An exposed helix that mixes hydrophobic and charged side chains sets a binder two chemical tasks: covering the nonpolar surface, and leaving the neighboring charges with either water or a suitable partner. Such a helix, with an adjacent loop, forms most of the site considered here, on a bacterial glutamine amidotransferase domain-containing protein.

Target sequence: MSSKERKAMKLGILLTDHVMDKLRVKHGDMADFYEYIFDKVDSSISLKIFEVVDGVYPKNIDECQGYLITGSRFSVYDEVDWIKRLKIFVLELYQLKKPLIGVCFGHQLIAQVLGGEAKEAESGWTVGNQTYNFAENLPWIKKDISSVKLLHSHKDQVTKLPPSAKLIASTEKVPIAMFYIENHIFSHQGHPEFTPDYVLDVATMRRKVLGGEVYRAAADNLKKQTPDNETVARWWVNFFRSNTQQGE

Starting minibinder, 66 residues: GKLTYDQFFALMKAYFARVPATPDPEKRQRMLDSARALVDDFLANNGPDGVGDDTYEEFKAWADAQ

Folding the sequences together gives this model.
């Protein structure tokens, strides 16, 4: 690490779910996942948690330098008021060019709001590590990107890219796995904030829904492969810093 | 008549698109504050009664001016 102190930065986490009660004692809650991974890659970043699932929003979007929308067990097409409100807030963030990251549900929500589409995947559940094959480099990363692995746990995915988006990466099961929009939105399906143990415990609770074949494949994958969580979380930091260093 | 969510979403999309084109920063902030009031009123009244009369008339006047 450089001896130079990095500039402090405040990011808003738009919390769209909580870890299931049965898993929370062992793993903590969703806010804890983001606190951990951000602190690990850049301890000068502070987070403010907005429980948008409970209607709690920033009073002014400028109180944070950027925002991240978390994953959720809800689907973006569910007819519930907190999702309806969040979709409108994404329009605001987009038009005001506030730096925004979407993860899983957030990835799908951003796509849905900005002219794309998210649906239940014809391929069914995707659980475990997925390898991201890059079509383009990310604008805020200067070197060529090889591949990275991220943890997945979802049945919905983006099925239509927003017209303004650039597809960055695909996986075998997830054709629209990572995209960006106009340098102020970065979005991906996989979870740098999850651990293999957490994904396995969730899959175990969902075993009947997943079926034995999917469950066994996921369990084997989680034992044999290691996600590149910190690498992708550093891309989050670079994304936000590249947008705040430009000033307005 | 009352706006559906899809109609309201489309109008809010057009509304937010005008905010960056508004030169006065204080007017931009007032537009954002008004937008949040509109969303609050729409969701609170998305049953049979719809958006409150005063808020709806302001929004309709804006929409008609487009």
């Amino acid at each position: 690490m450089s001896s130079k102190e990095r500039k402090a930065m405040k990011l808003g986490i738009l919390l769209t779910d909580h870890v299931m009660d049965k898993l929370r004692v062992k793993h903590g809650d969703m806010a804890d996942f983001y606190e951990y991974i951000f602190d690990k890659v850049d301890s000068s970043i502070s987070l403010k948690i907005f429980e948008v699932v409970d209607g709690v929003y920033p009073k002014n979007i400028d109180e944070c330098q950027g925002y991240l929308i978390t994953g959720s067990r809800f689907s973006v097409y569910d007819e519930v008021d907190w999702i309806k409100r969040l979709k409108i807030f994404v329009l605001e963030l987009y038009q005001l060019k506030k730096p925004l990251i979407g993860v899983c549900f957030g990835h799908q929500l951003i796509a849905q709001v900005l002219g794309g589409e998210a649906k239940e995947a014809e391929s069914g559940w995707t659980v475990g590590n997925q390898t991201y094959n890059f079509a383009e480099n990310l604008p805020w990363i200067k070197k060529d990107i090889s591949s990275v692995k991220l943890l997945h746990s979802h049945k919905d995915q983006v099925t239509k890219l927003p017209p303004s988006a650039k597809l960055i990466a695909s996986t075998e099961k997830v054709p629209i796995a990572m995209f960006y929009i106009e340098n102020h939105i970065f979005s991906h399906q996989g979870h740098p904030e999850f651990t293999p143990d957490y994904v396995l415990d969730v899959a175990t609770m969902r075993r009947k829904v997943l079926g034995g074949e999917v469950y066994r494949a996921a369990a084997d994958n989680l034992k044999k492969q290691t996600p590149d969580n910190e690498t992708v979380a550093r891309w989050w930091v670079n994304f936000f810093r590249s947008n705040t260093q430009q000033g307005e | 008549g009352k706006l559906t969510y899809d109609q309201f979403f489309a109008l809010m999309k057009a509304y937010f698109a005008r905010v960056p084109a508004t030169p006065d920063p204080e007017k931009r902030q007032r537009m954002l504050d008004s937008a949040r009031a509109l969303v609050d009123d729409f969701l609170a009244n998305n049953g049979p009664d719809g958006v409150g009369d005063d808020t709806y008339e302001e929004f309709k006047a804006w929409a008609d001016a487009q």

All complexes are modeled, and all outcomes are predicted from them rather than measured.

The binder's first helix lays Tyr5, Phe9, Met12, Lys13 and Phe16 over the surface around target Ile88 and Leu91. Its second helix contributes hydrophobic Leu32, Val39 and Leu43, and charged Arg36 and Asp40. Each round edits the reference, meaning the best binder so far, which is initially the starting design.

## Round 1: Positions 1, 20 and 31

Gly1Glu, Pro20Ala and Met31Gln together score below the reference. The binder adopts another pose, in which two previously unengaged positions meet the target: Glu1 makes a backbone hydrogen bond to target Arg85, and Gln31 rests against target Pro163. These contacts apparently do not repay the rearrangement.

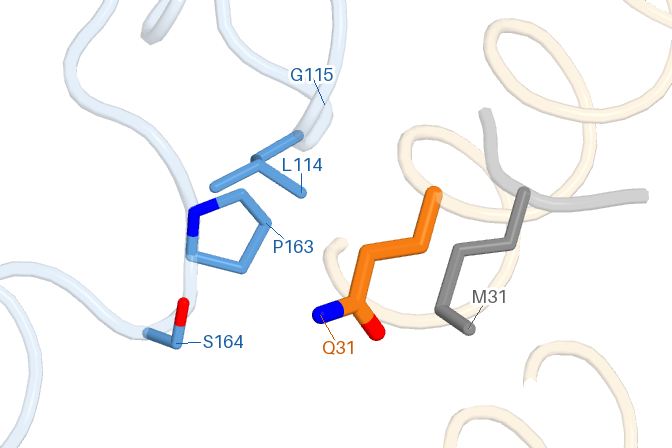
Met31Gln near target Pro163, with the old binder laid onto the new pose; the old side chain is gray, the new one orange and target residues blue. Each close-up shows one of several predicted models, with close polar atoms joined by dashes; the description keeps to bonds found in a majority of the models.

## Round 2: Positions 16, 36 and 39

The calculation strongly disfavors Phe16Ser, Arg36Glu and Val39Glu in combination, and yields no reliable pose. In the reference, binder Phe16 and Val39 cover target Ile88, while binder Arg36 pairs with target Glu92. Lost hydrophobic cover and charge repulsion are both plausible causes.

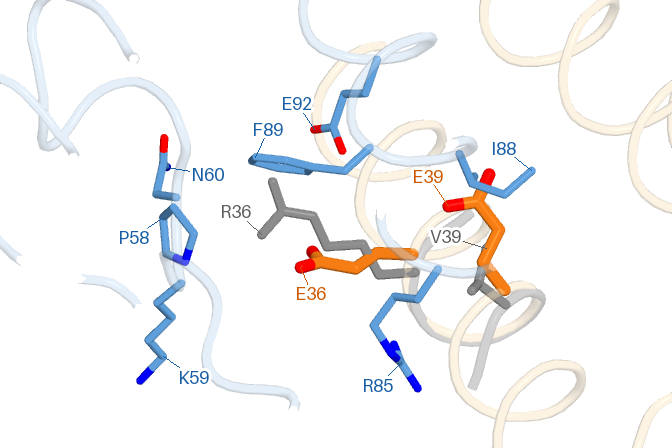
Arg36Glu and Val39Glu near target Ile88 and Glu92, overlaid on the reference pose.

## Round 3: Positions 9 and 43

Phe9Trp with Leu43Val is predicted to weaken binding greatly. Binder Phe9 normally sits among target Lys87, Ile88, Leu91 and Val113, and binder Leu43 against target Lys84 and Arg85. Tryptophan may be too bulky or valine too short, but the new pose is too uncertain to tell.

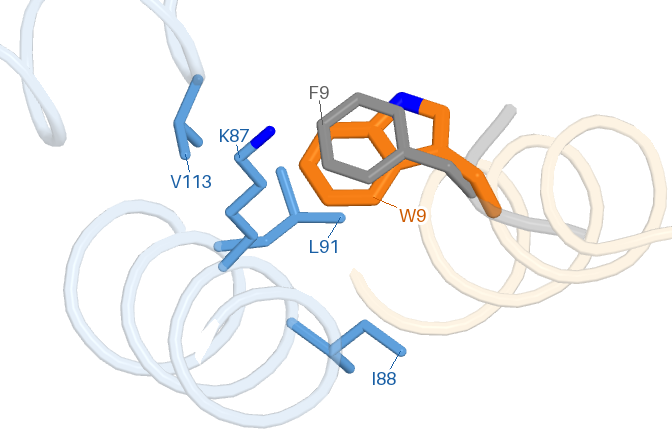
Phe9Trp among target Lys87, Ile88, Leu91 and Val113.

## Round 4: Positions 36 and 39

Arg36Met with Val39Ser is computed to be unfavorable. Methionine lies against target Phe89 and Glu92, but cannot reproduce arginine's salt bridge or its hydrogen bonds to the backbone of target Pro58 and Lys59. Serine still meets target Ile88, though with less nonpolar surface, and binder Phe9 loses contact with that residue.

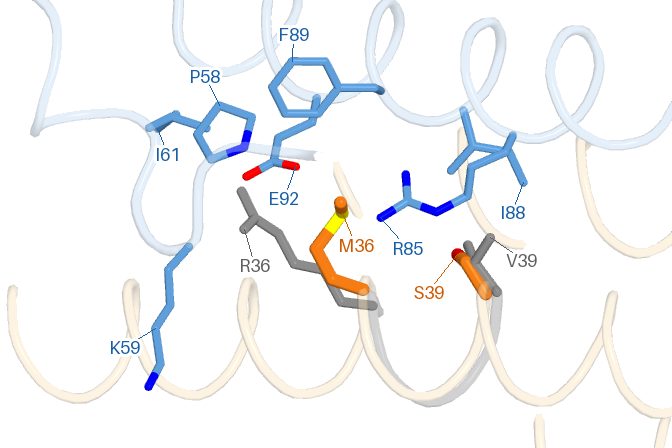
Arg36Met and Val39Ser beside target Ile88, Phe89 and Glu92.

## Round 5: Positions 5 and 16

The variant carrying Tyr5Arg and Phe16Leu scores far below the reference, and cannot be placed reliably. It lacks two rings that cover target Ile88, along with the tyrosine hydrogen bond to the backbone of target Lys84. Either edit could be responsible.

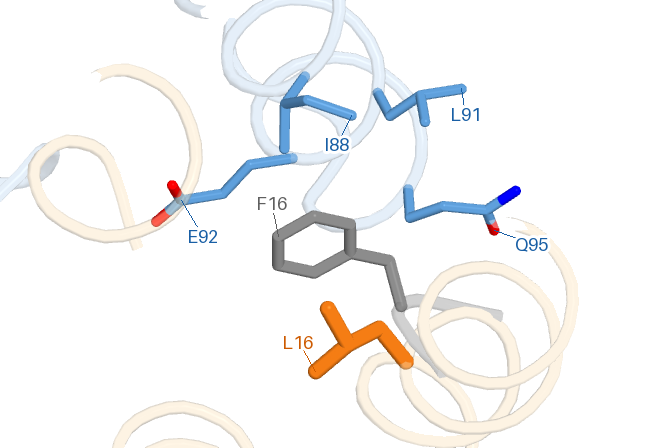
Phe16Leu near target Ile88, Leu91, Glu92 and Gln95, overlaid on the reference pose.

## Round 6: Positions 5, 13 and 40

Combining Tyr5Val, Lys13Phe and Asp40Phe is heavily disfavored by the calculation. No dependable complex emerges. The added hydrophobic surface presumably fails to replace specific interactions, such as the tyrosine hydrogen bond and the salt bridge from binder Asp40 to target Arg85.

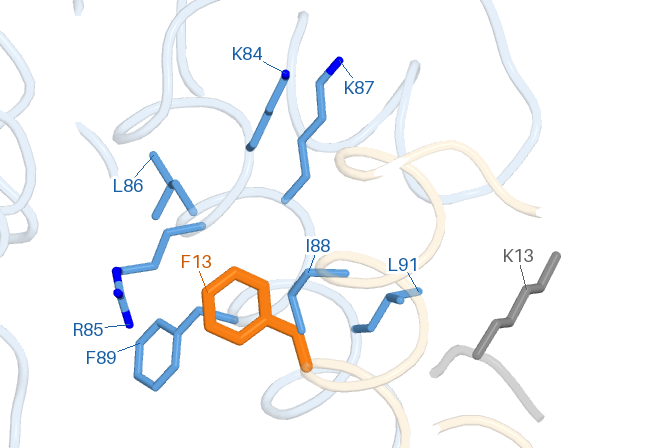
Lys13Phe with target Lys87, Ile88 and Leu91, overlaid on the reference pose.

## Round 7: Positions 36 and 39

Arg36Lys and Val39Met are together predicted to weaken binding sharply. Both preserve chemical class, yet the pose becomes uncertain. Lysine offers fewer hydrogen-bond donors than arginine to the target loop, and methionine may crowd the space that valine fills beside target Ile88.

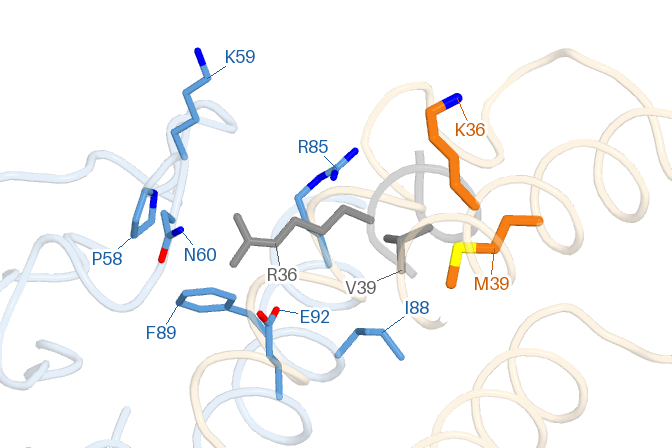
Arg36Lys and Val39Met near target Pro58, Lys59 and Ile88, overlaid on the reference pose.

## Round 8: Positions 5 and 20

With Tyr5Asp and Pro20Gln, the design scores far below the reference. The binder shifts, and neither new residue holds a stable target contact. A short, charged aspartate seems a poor substitute for a ring lying across target Lys84 and Ile88.

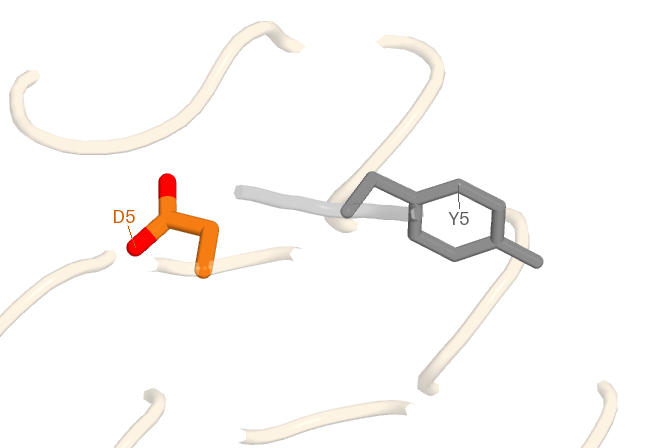
Tyr5Asp, with the old binder laid onto the new pose and no target residue close enough to draw.

## Round 9: Positions 20 and 36

Pro20Val with Arg36Thr scores about level with the reference, which is retained. Threonine gives up arginine's polar network and only grazes target Arg85. Meanwhile, binder Val20 replaces Val19 against target Leu96, and binder Lys13 gains a backbone hydrogen bond to target Gln95. These changes may offset the loss, and Arg36 is evidently dispensable in this setting.

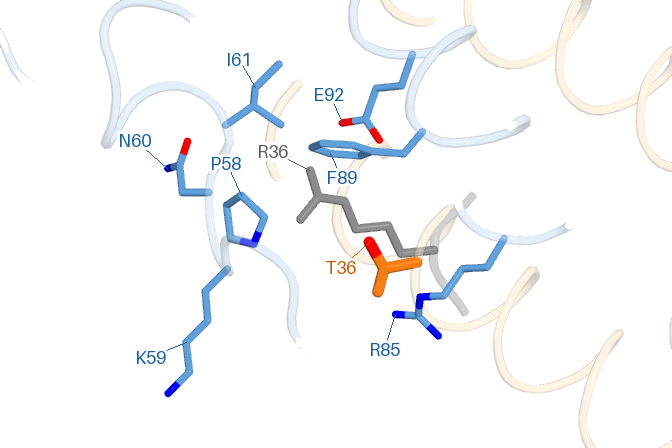
Arg36Thr near target Pro58, Lys59, Arg85 and Glu92.

## Round 10: Positions 5, 13 and 36

Tyr5Gln, Lys13Arg and Arg36Lys are jointly computed to be very unfavorable. Charge is unchanged, which points to shape or hydrogen-bond geometry, perhaps the missing ring over target Ile88. Without a trustworthy pose, this remains conjecture.

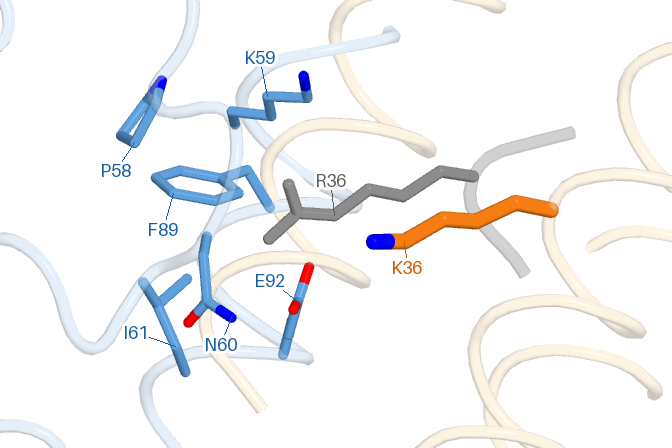
Arg36Lys near target Pro58, Lys59 and Glu92, overlaid on the reference pose.

## Round 11: Positions 13 and 36

The calculation strongly disfavors Lys13Arg with Arg36Glu. Binder residue 13 stays against target Leu91, while Glu36 forms a salt bridge with target Arg85 in place of arginine's bonds to target Glu92 and the loop. Binder Leu43 also loses target Lys84. The new ion pair may not compensate for placing an acid near target Glu92.

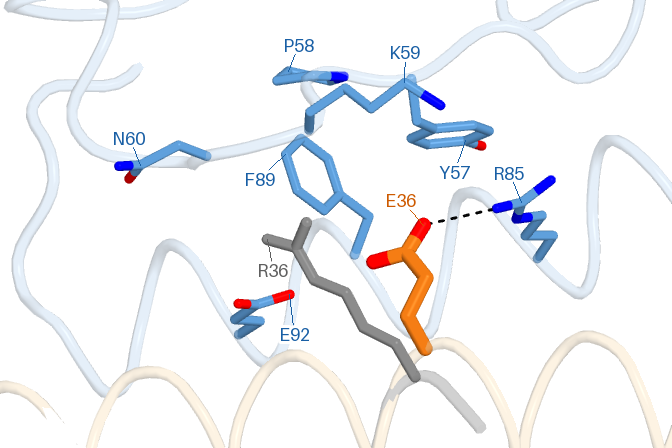
Arg36Glu with target Arg85 and Glu92.

## Round 12: Positions 9, 36 and 43

Phe9Leu, Arg36Phe and Leu43Val are predicted to weaken binding severely. The edits shrink two hydrophobic contact residues and remove the charged partner of target Glu92. The modeled placement is too doubtful to separate these effects.

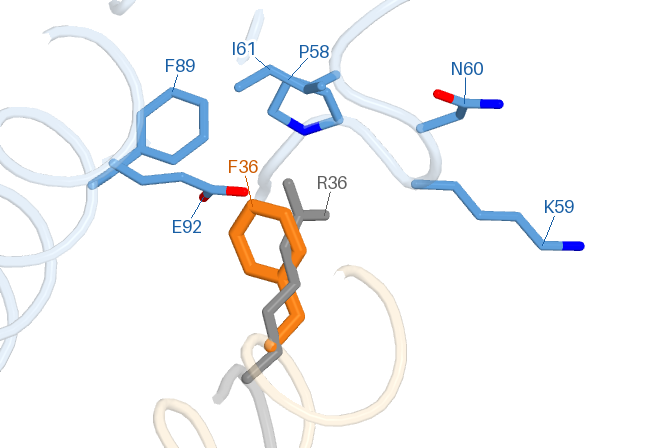
Arg36Phe near target Pro58, Phe89 and Glu92.

## Round 13: Positions 20, 32 and 36

Pro20Ala, Leu32Phe and Arg36Lys together score far below the reference. The pose changes, leaving all three positions without lasting target contacts. Phenylalanine may not fit where leucine meets target Glu92 and Leu96, although the lysine is also suspect.

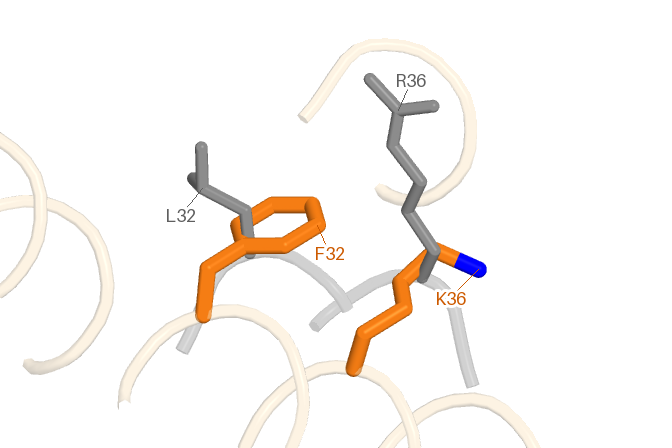
Arg36Lys and Leu32Phe, with the old binder laid onto the new pose and no target residue within drawing range.

## Round 14: Positions 36 and 43

Arg36Lys with Leu43Val is computed to be highly unfavorable. The binder again moves, and both residues disengage. Their predecessors reach target Glu92 and Lys84, respectively, so shortening both may loosen the second helix's hold at two points.

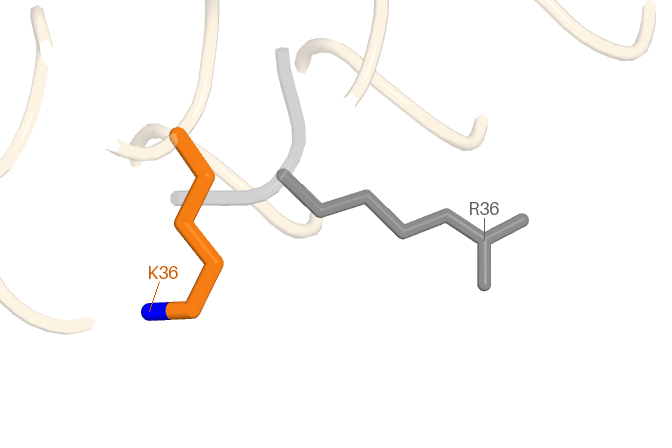
Arg36Lys, with the old binder laid onto the new pose and no target residue near enough to show.

## Round 15: Positions 9, 16 and 20

Phe9Trp, Phe16Tyr and Pro20Thr are strongly disfavored by the calculation, which finds no convincing pose. Both original phenylalanines touch target Ile88 and Leu91. Their replacements are larger and more polar, suggesting that aromatic character alone is insufficient here.

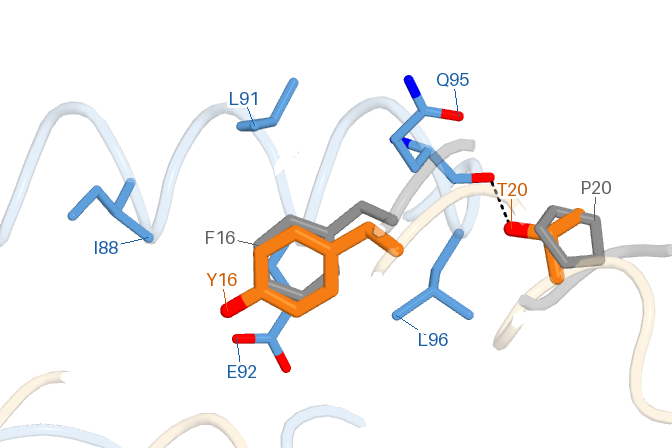
Phe16Tyr and Pro20Thr beside target Leu91, Gln95 and Leu96.

## Round 16: Positions 29 and 43

Gln29His with Leu43Glu is predicted to weaken binding. Histidine loses a faint contact with target Asn60, and glutamate only brushes target Arg85. Binder Phe16 and Leu32 also lose contacts. Despite their charges, target Lys84 and Arg85 seem better served here by leucine, which can lie along their aliphatic stems.

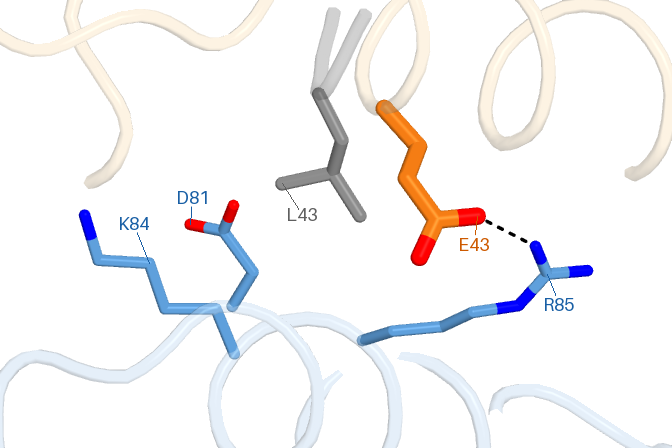
Leu43Glu beside target Asp81, Lys84 and Arg85.

## Round 17: Positions 13 and 20

Lys13Asn with Pro20Ala scores above the reference, and both edits are carried forward. Asparagine keeps the contact with target Leu91 and adds a hydrogen bond to target Gln95, while alanine lightly touches target Gln95 and Leu96. The hydrogen bond is a plausible source of the gain, but neither edit is tested alone.

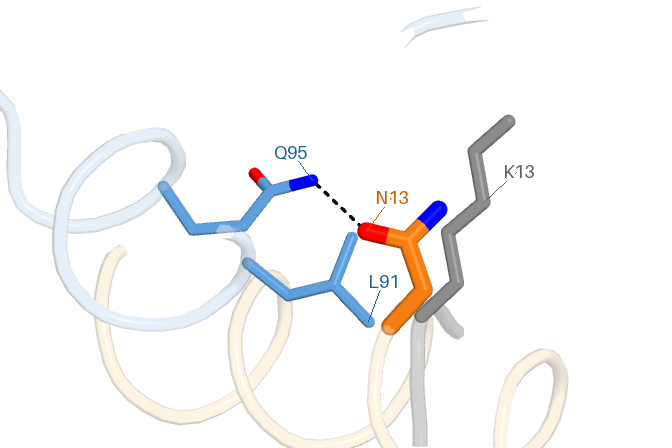
Lys13Asn with target Leu91 and Gln95.

## Round 18: Positions 46, 51 and 54

Added to the new reference, Asn46Leu, Val51Pro and Asp54Leu are predicted to strengthen binding greatly, and are kept. None of these loop positions previously holds a target contact. Leu46 now lies against target Lys84, and binder Gln29 settles against target Asn60, while binder Phe9 and Val39 lose contact with target Ile88 and Arg85, respectively. Binder Pro51 and Leu54 stay off the interface, so contacts cannot explain any contribution they make, though proline may stiffen the loop.

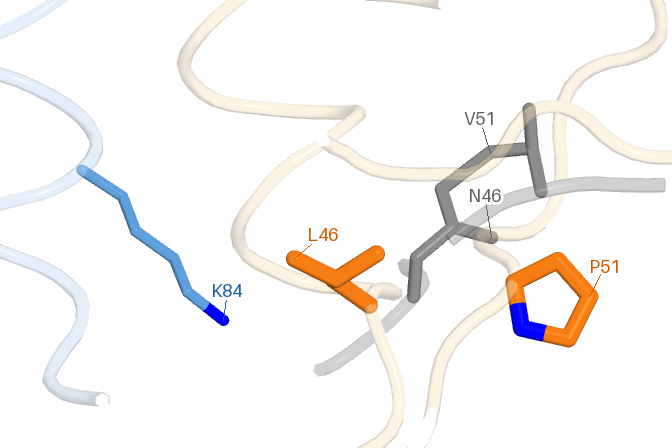
Asn46Leu and Val51Pro with target Lys84.

The best design overall comes from round 18. It carries Lys13Asn, Pro20Ala, Asn46Leu, Val51Pro and Asp54Leu, scores far above the start, and has a confidently predicted interface.

Final sequence: GKLTYDQFFALMNAYFARVAATPDPEKRQRMLDSARALVDDFLANLGPDGPGDLTYEEFKAWADAQ

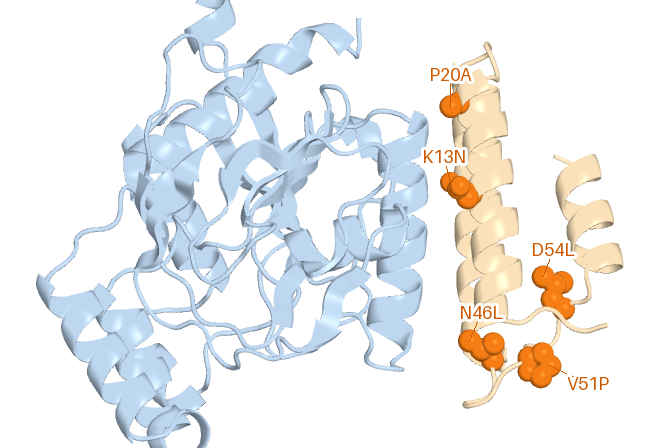
The final complex, with the target pale blue, the binder pale orange and side chains that differ from the start as orange spheres.

For this target, the predictions favor a closely fitted hydrophobic center. Binder Tyr5, Phe8, Phe9, Met12, Phe16 and Val39 cover the patch around target Ile88 and Leu91. Binder Val19 and Leu32 extend that cover to target Leu96, and leucines at 43 and 46 meet target Lys84. At the rim, the favored design supplies matched polar partners: Asn13 for target Gln95, Gln29 for target Asn60, Asp40 for target Arg85, and Arg36 for target Glu92 and the loop backbone.

The calculation disfavors variants that remove or enlarge the rings at binder positions 5, 9 and 16, make 39 or 43 polar, or shorten 43. Every variant with lysine or glutamate at 36 scores poorly, whereas threonine is tolerated alongside Val20. Because the edits always come in groups, these preferences are inferences from combinations, and the best supported choice is to keep the central contacts intact and adopt the five retained edits together.